Client: My target is a cyclic nucleotide-binding domain-containing protein from Rotaria sp. Silwood1, possibly just one domain of it: MFSPNRRSYGFRQITFNSDRYIITQEEQVNFFFIITSGQVVVSKKSSPDQEVVLKILGEGDYFGALPIFFNIPSHVALKARDQVTCMMMDRQTFQGMVAPEIKSIERITQAYYEFIHSVEK

The starting nanobody is: EVQLVESGGGQVETGGSLRLSCQASGSTPLIWRMAWFRQRPGKEREFVATILIVNDSTTYGSSVKGRFTISRDNAKSTVYLQMNSLKPEDTAVYYCYARTIFSSSWGQGTQVTVSS

Modelled complex:
Amino acid sequence: MFSPNRRSYGFRQITFNSDRYIITQEEQVNFFFIITSGQVVVSKKSSPDQEVVLKILGEGDYFGALPIFFNIPSHVALKARDQVTCMMMDRQTFQGMVAPEIKSIERITQAYYEFIHSVEK
Amino acid sequence: EVQLVESGGGQVETGGSLRLSCQASGSTPLIWRMAWFRQRPGKEREFVATILIVNDSTTYGSSVKGRFTISRDNAKSTVYLQMNSLKPEDTAVYYCYARTIFSSSWGQGTQVTVSS
Repeated sequence: MFSPNRRSYGFRQITFNSDRYIITQEEQVNFFFIITSGQVVVSKKSSPDQEVVLKILGEGDYFGALPIFFNIPSHVALKARDQVTCMMMDRQTFQGMVAPEIKSIERITQAYYEFIHSVEK
Repeated sequence: EVQLVESGGGQVETGGSLRLSCQASGSTPLIWRMAWFRQRPGKEREFVATILIVNDSTTYGSSVKGRFTISRDNAKSTVYLQMNSLKPEDTAVYYCYARTIFSSSWGQGTQVTVSS
């Protein structure tokens, strides 16, 4: 009911050292992440010589979902602010998990719009 | 969509215990985090406890740590809040919260009243 079989989720634990880029801006995103410990900085180059911090993610936050779902590069960079532990799922497994929710495409599109709007402001 | 139904609230004496339940229905496989919040009289809603479904990691608000325990029953899609050593200041409406990829959901709340 809740995911009663954790192995069928396809999550594995991974840890990143402080200051490690987890996702680089304009990179193809191959993993979905849920933060279980530490903080992740979301940033974007707003001009060729300027990188702007947009928000800081913490425990229970996630990233990587919308780029995978829409098959687009990341519009933002994700960097470990300290030592970060995540639960990580590969792209194919994530796509299989969300496939039953395809009927909710309007909701997903709205979530993407709101995400894009918040990071480009 | 996820629907949440809390139960187990009621009246108890100082020092007593209660166990709240929150049963989830709908898109429950998409839930990553369940949490309890509470709203004390005249106060804003505040965080009580959370559990990350993916690894059972738990976090507690400072005023309840050591007295409250969040847990879950995976097969029943249910999260529990075991409340021990209850104090009058724990009197509140307790709300269940669930987060998915696409949305968050709140329950209707259950009243807990701790008498002196």

How does it sit?

Consultant: All structures and outcomes here are computed, not measured. Numbering runs sequentially along each chain, without an antibody scheme.

The target's Phe2, near its N-terminus, nestles among the binder's Ile31, Met34, Ile53 and several framework residues. The binder's Trp32, Leu52 and Val54 lie against the target's strands, while Ile101 and Phe102 in CDR3 reach its helices. Binder Ser57 hydrogen-bonds to target Glu59, and binder Arg99 forms a salt bridge with target Asp61.

Client: Each round builds on the best design so far, the parent. Does P29H in CDR1 increase binding, decrease it or leave it unchanged?

Consultant: Predicted binding is about unchanged. The proline only grazes the target's Met1 and Ser3. Histidine hydrogen-bonds to the backbones of target Met1 and Met97 and rests against the latter, but the added contacts bring no clear gain. The parent stays.

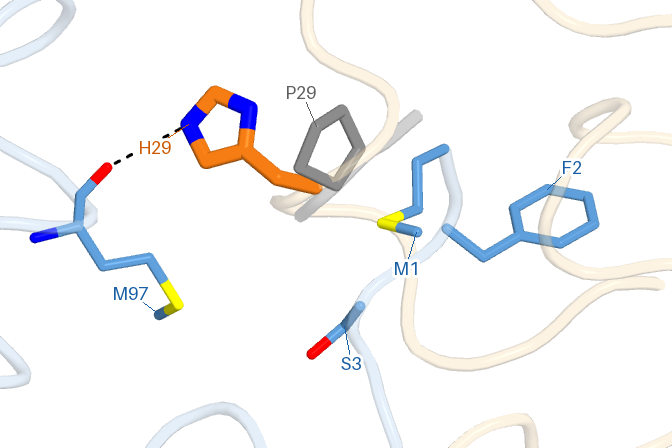
P29H near target Met1, Phe2, Ser3 and Met97, with the old side chain gray, the new one orange and target residues blue. Dashes in these pictures mark polar contacts in a single prediction; only those that persist from model to model count as bonds in the text.

Client: What happens with S27M and I31A, both in CDR1?

Consultant: Very little, by prediction, so neither is kept. Methionine leans on target Glu101, which serine hardly reached, while alanine gives up most of isoleucine's contact with target Phe2. The effects may cancel, or both may be small.

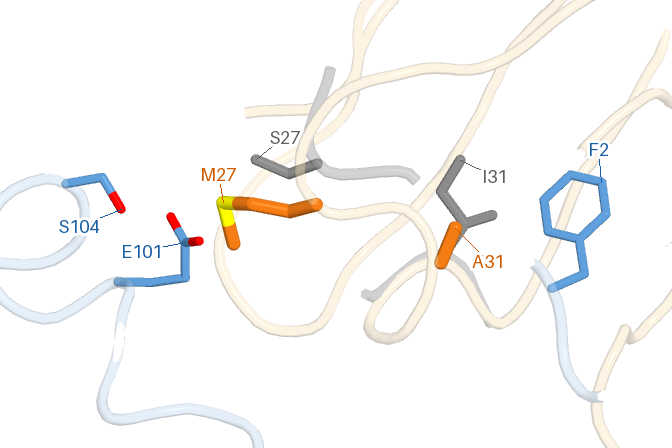
S27M and I31A with target Phe2, Glu101 and Ser104.

Client: Can I order P29F with S57I without losing binding?

Consultant: No, binding is expected to drop, and the variant has no reliable pose. Isoleucine cannot make the serine's hydrogen bond to target Glu59, and phenylalanine adds bulk near target Met1. Either could be responsible.

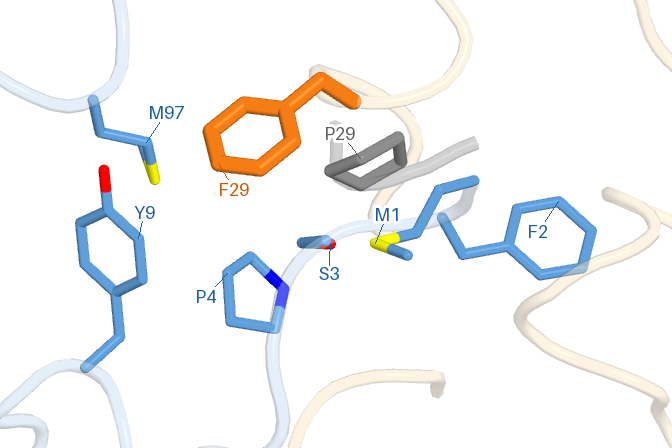
P29F with target Met1, Phe2, Ser3 and Met97.

Client: How would you classify I31W?

Consultant: As a predicted decrease, with no dependable placement. The isoleucine sits against target Phe2. Since alanine was tolerated in an earlier pair, I infer that this spot accepts a smaller side chain more readily than a large ring.

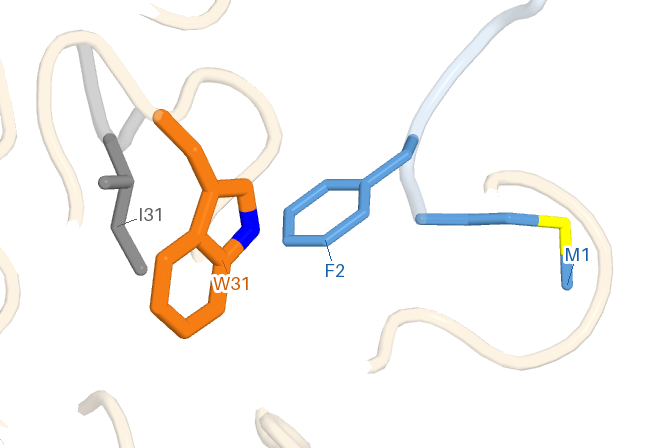
I31W beside target Met1 and Phe2.

Client: What if we go with I53N in CDR2 and T100F in CDR3?

Consultant: Modelled binding stays roughly level, so the parent stands. Position 53 leaves target Phe2 and just brushes Arg7. Phenylalanine meets target Glu101, whereas threonine only skimmed Tyr62. The whole binder shifts, trading some contacts for others.

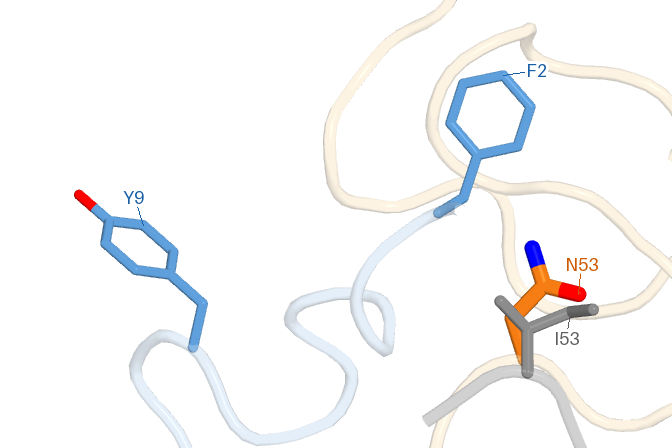
I53N with target Phe2 and Tyr9.

Client: Are L52N and V54I in CDR2 safe to order?

Consultant: No, predicted binding falls and the pose becomes uncertain. The leucine covers target Thr36 and Glu59, and the valine fits against target Phe11, Ile34 and Met87. A polar replacement for the first or extra bulk at the second could spoil that fit.

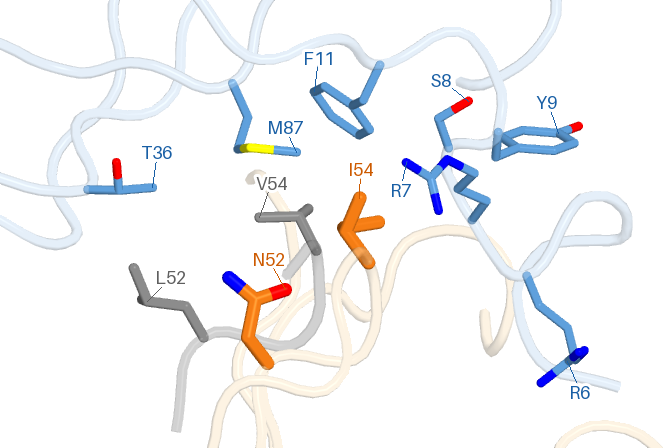
L52N and V54I with target Phe11, Thr36 and Met87.

Client: Which way does binding move with S57E and F102I?

Consultant: Down, in the prediction, with no convincing pose. Glutamate would put a negative charge beside target Glu59, the serine's partner. Isoleucine removes the ring that lies against target Glu101 and Ile108. Both are plausible causes.

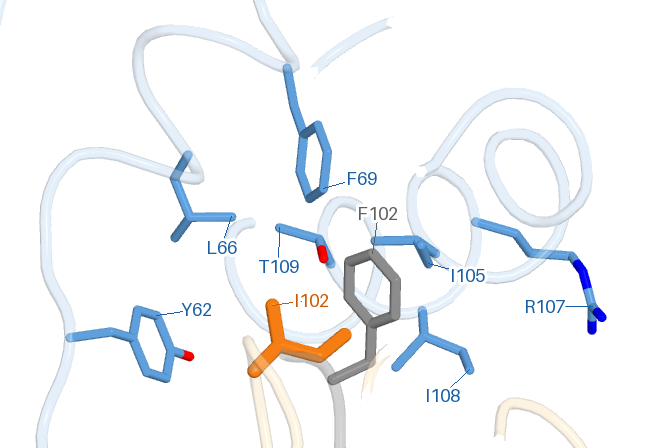
F102I among target Tyr62, Leu66, Phe69 and Ile108.

Client: What comes of T100Q and I101R in CDR3?

Consultant: Computed binding gets much weaker, and no trustworthy pose emerges. The threonine hardly engages the target, but the isoleucine contacts target Phe94 and bonds through its backbone to Tyr62. A charge in that greasy spot is my suspect, though the mutations aren't separated.

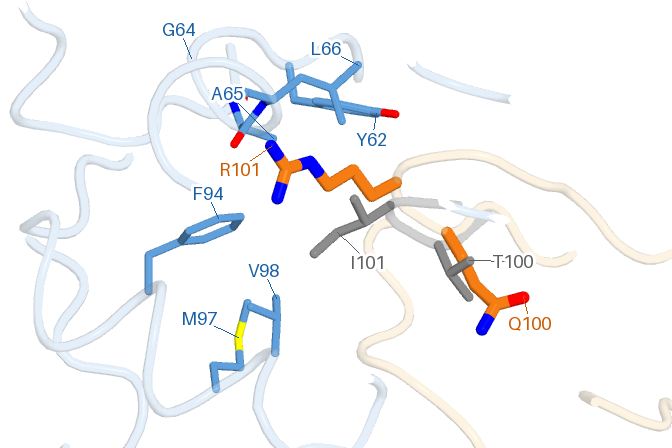
T100Q and I101R laid onto the parent's pose, with target Tyr62, Phe94, Met97 and Val98.

Client: Can I order L52Y without worry?

Consultant: No, expect weaker binding; the modelled placement is unreliable. Leucine lies against target Thr36 and Glu59, and a longer, rigid ring may not fit there. Neither variant that replaces this leucine has fared well.

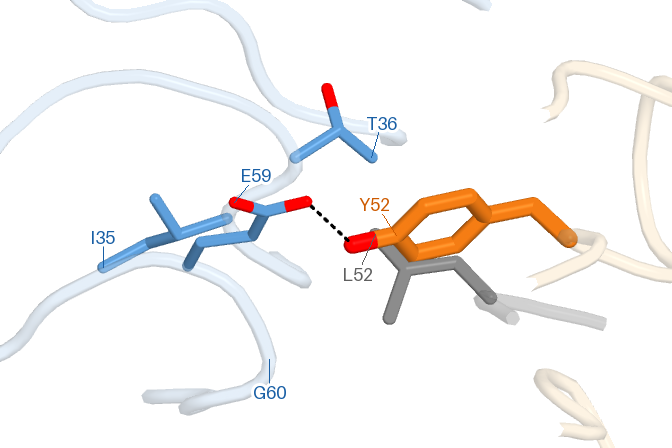
L52Y with target Ile35, Thr36, Glu59 and Gly60.

Client: What's the verdict on D56Y in CDR2?

Consultant: Predicted binding decreases, without a settled pose. The aspartate has no lasting contact with the target, so the contacts don't explain this.

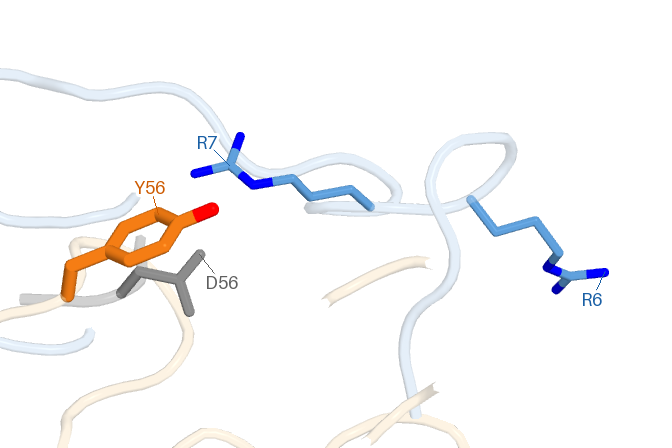
D56Y with target Arg6 and Arg7.

Client: What does I53L do?

Consultant: Next to nothing for predicted binding, and it isn't kept. Leucine touches target Phe2 as isoleucine does, with some reshuffling of CDR1 contacts. Taken with the asparagine variant, this suggests a forgiving position.

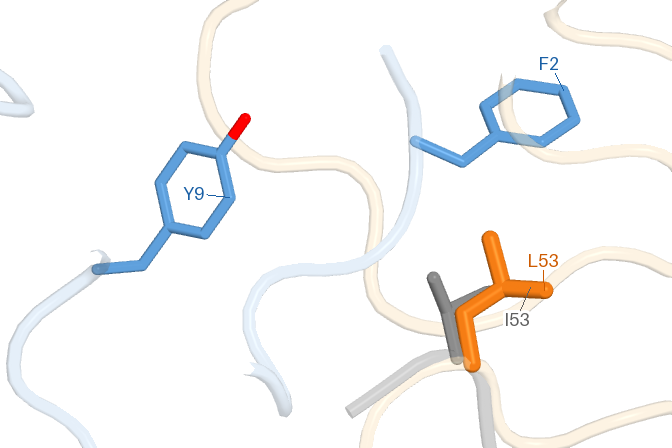
I53L with target Phe2 and Tyr9.

Client: Could I order T59R in CDR2 with I101N and keep my binding?

Consultant: No, the prediction is a drop, with no credible pose. The binder's Thr59 only grazes the target's Glu59. Asparagine puts a polar group where isoleucine meets target Phe94. That echoes the arginine variant, but again a second mutation clouds the cause.

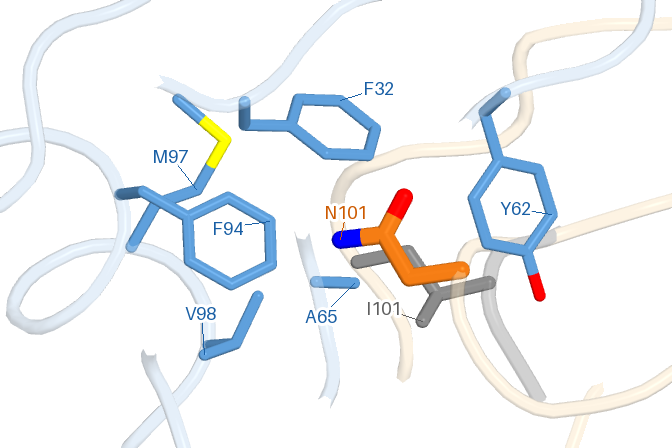
I101N among target Phe32, Tyr62, Phe94 and Met97.

Client: How do you classify P29H together with S57K?

Consultant: Predicted binding increases, making this the new parent. Histidine bonds to the backbone of target Met97 and touches Glu101. Lysine replaces serine's hydrogen bond to target Glu59 with a salt bridge, and also bonds to the backbone of target Thr36.

P29H alone was neutral, which points to the lysine or the combination. A positive charge suits an acidic neighbour, consistent with the poorer variants carrying glutamate or isoleucine at 57.

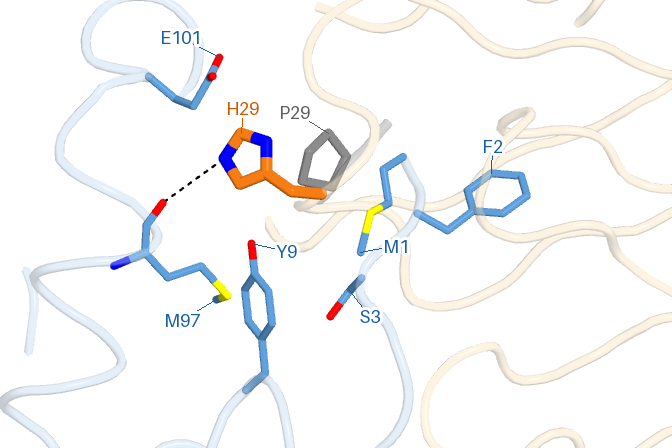
P29H with target Met1, Phe2, Met97 and Glu101.

Client: What happens if we add W32Y in CDR1 and T100A?

Consultant: Binding is predicted to improve, and both carry forward. Tyrosine keeps tryptophan's contacts with target Ile34 and Tyr62 and its hydrogen bond to the Gly60 backbone, and now also lies against Gly60. Alanine, like threonine, scarcely meets target Tyr62.

Nearby, binder Phe102 takes over from Ile101 in bonding to target Tyr62 and reaches Ala65. Smaller side chains may let CDR3 settle better, but neither mutation can claim the credit alone.

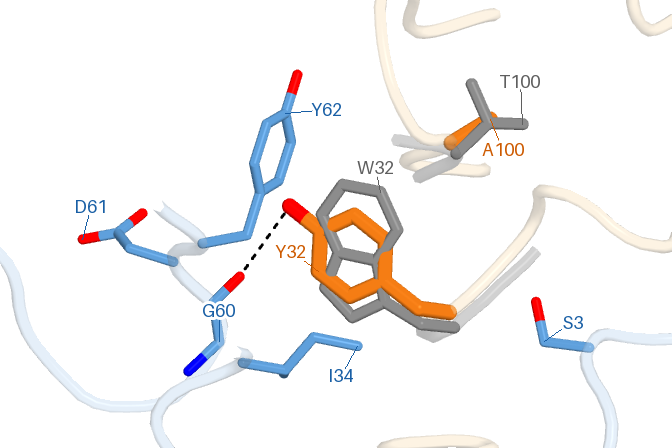
W32Y and T100A with target Ile34, Gly60, Asp61 and Tyr62.

Client: Can I order R33N in CDR1 without giving up binding?

Consultant: Yes, modelled binding improves, and this becomes the parent. The arginine merely brushes target Glu59 and Gly60, and asparagine makes no persistent contact. However, binder Arg99 now rests on target Gly60 and bonds to its backbone. The gain looks indirect: removing a long, positive neighbour may give Arg99 room.

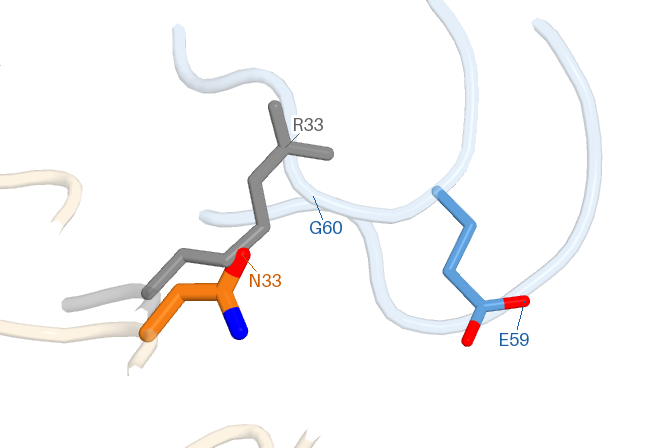
R33N with target Glu59 and Gly60.

Client: Is binding higher, lower or the same with Y32Q?

Consultant: Far lower, by prediction. Glutamine still touches target Ile34 and Tyr62 but loses tyrosine's packing and hydrogen bond at Gly60. Binder Arg99 also lets go of that glycine, and binder Ile101 leaves target Met97. Since tryptophan and tyrosine both serve here, a ring probably braces this region in a way a flexible amide cannot.

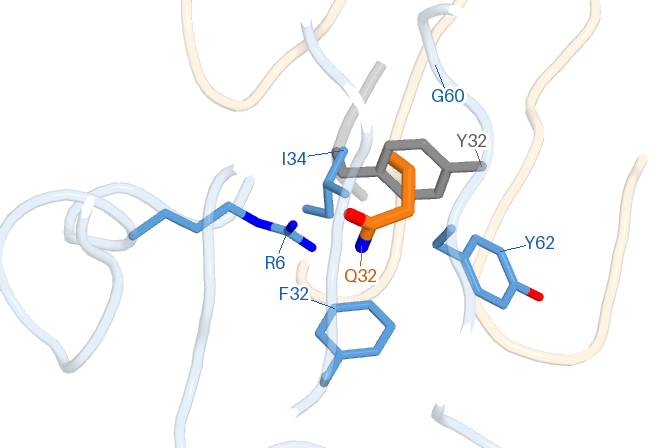
Y32Q with target Phe32, Ile34, Gly60 and Tyr62.

Client: What if we go with N55W in CDR2 and F102V?

Consultant: Predicted binding weakens sharply. Tryptophan spreads over target Arg6, Phe11, Thr36 and Met87, where asparagine made only glancing contact, but binder Val54 loses target Phe11 and Ile34.

The parent's Phe102 fills a hydrophobic pocket of target Ala65, Leu66, Phe69, Val98 and Ile108, with backbone bonds to Tyr62 and Arg107. Valine reaches only target Val98 and Ile105. An underfilled pocket would also fit the F102I result, though both variants carry a second mutation.

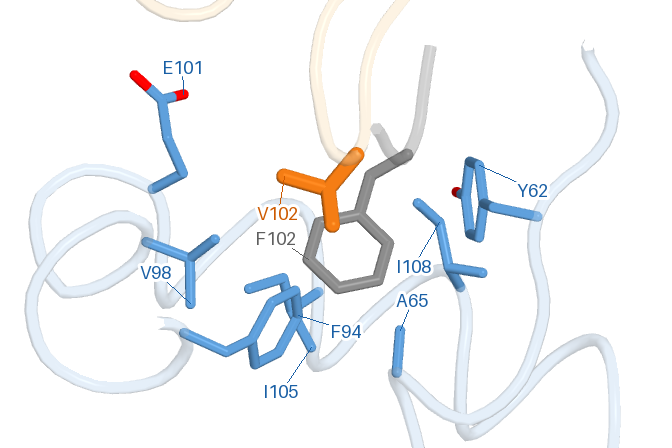
F102V with target Tyr62, Ala65, Val98, Ile105 and Ile108.

Client: Is R99Y in CDR3 a safe order?

Consultant: No, computed binding drops steeply, leaving no well-defined pose. Arginine holds target Gly60 and forms a salt bridge with Asp61. Tyrosine has no positive charge, which likely explains the loss.

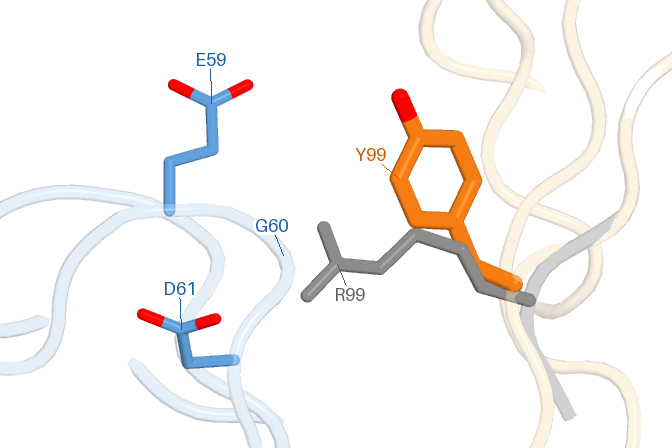
R99Y laid onto the parent's pose, with target Glu59, Gly60 and Asp61.

Client: Which design comes out best overall?

Consultant: The one carrying P29H, W32Y, R33N, S57K and T100A. Its predicted binding is far better than the starting design's, with moderate confidence in the interface.

Its sequence is: EVQLVESGGGQVETGGSLRLSCQASGSTHLIYNMAWFRQRPGKEREFVATILIVNDKTTYGSSVKGRFTISRDNAKSTVYLQMNSLKPEDTAVYYCYARAIFSSSWGQGTQVTVSS

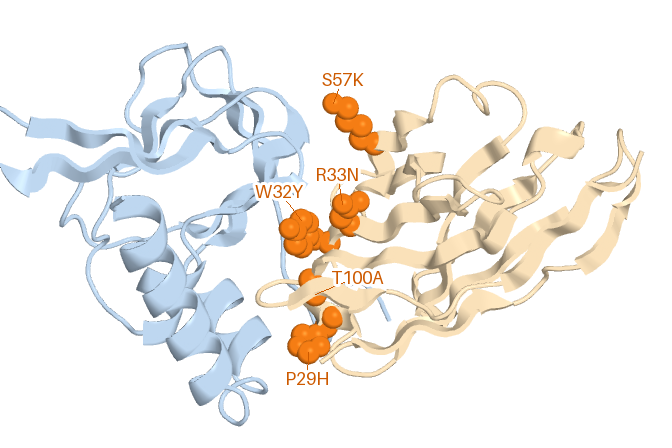
The final complex, with the target pale blue, the binder pale orange and side chains that differ from the start as orange spheres.

Client: So what does this target want from a binder?

Consultant: The predictions favor positive charges facing its acidic residues: binder Arg99 at target Asp61 and, with less direct evidence, Lys57 at Glu59. They favor an aromatic hydrogen-bond donor at binder position 32, against target Ile34, Gly60 and Tyr62, with a shorter neighbour than arginine at 33.

Toward the helices, they favor binder Ile101 against target Phe94 and Met97, and Phe102 filling the adjacent pocket, though those lessons come from paired mutations. Compact hydrophobic residues suit binder positions 52 and 54 on the strands. Around target Phe2, binder positions 31 and 53 allow some latitude.

They argue against large rings at binder positions 31, 52 and 56, glutamine at 32 and tyrosine at 99. More tentatively, avoid a negative charge at 57, polar side chains at 101 and smaller ones at 102.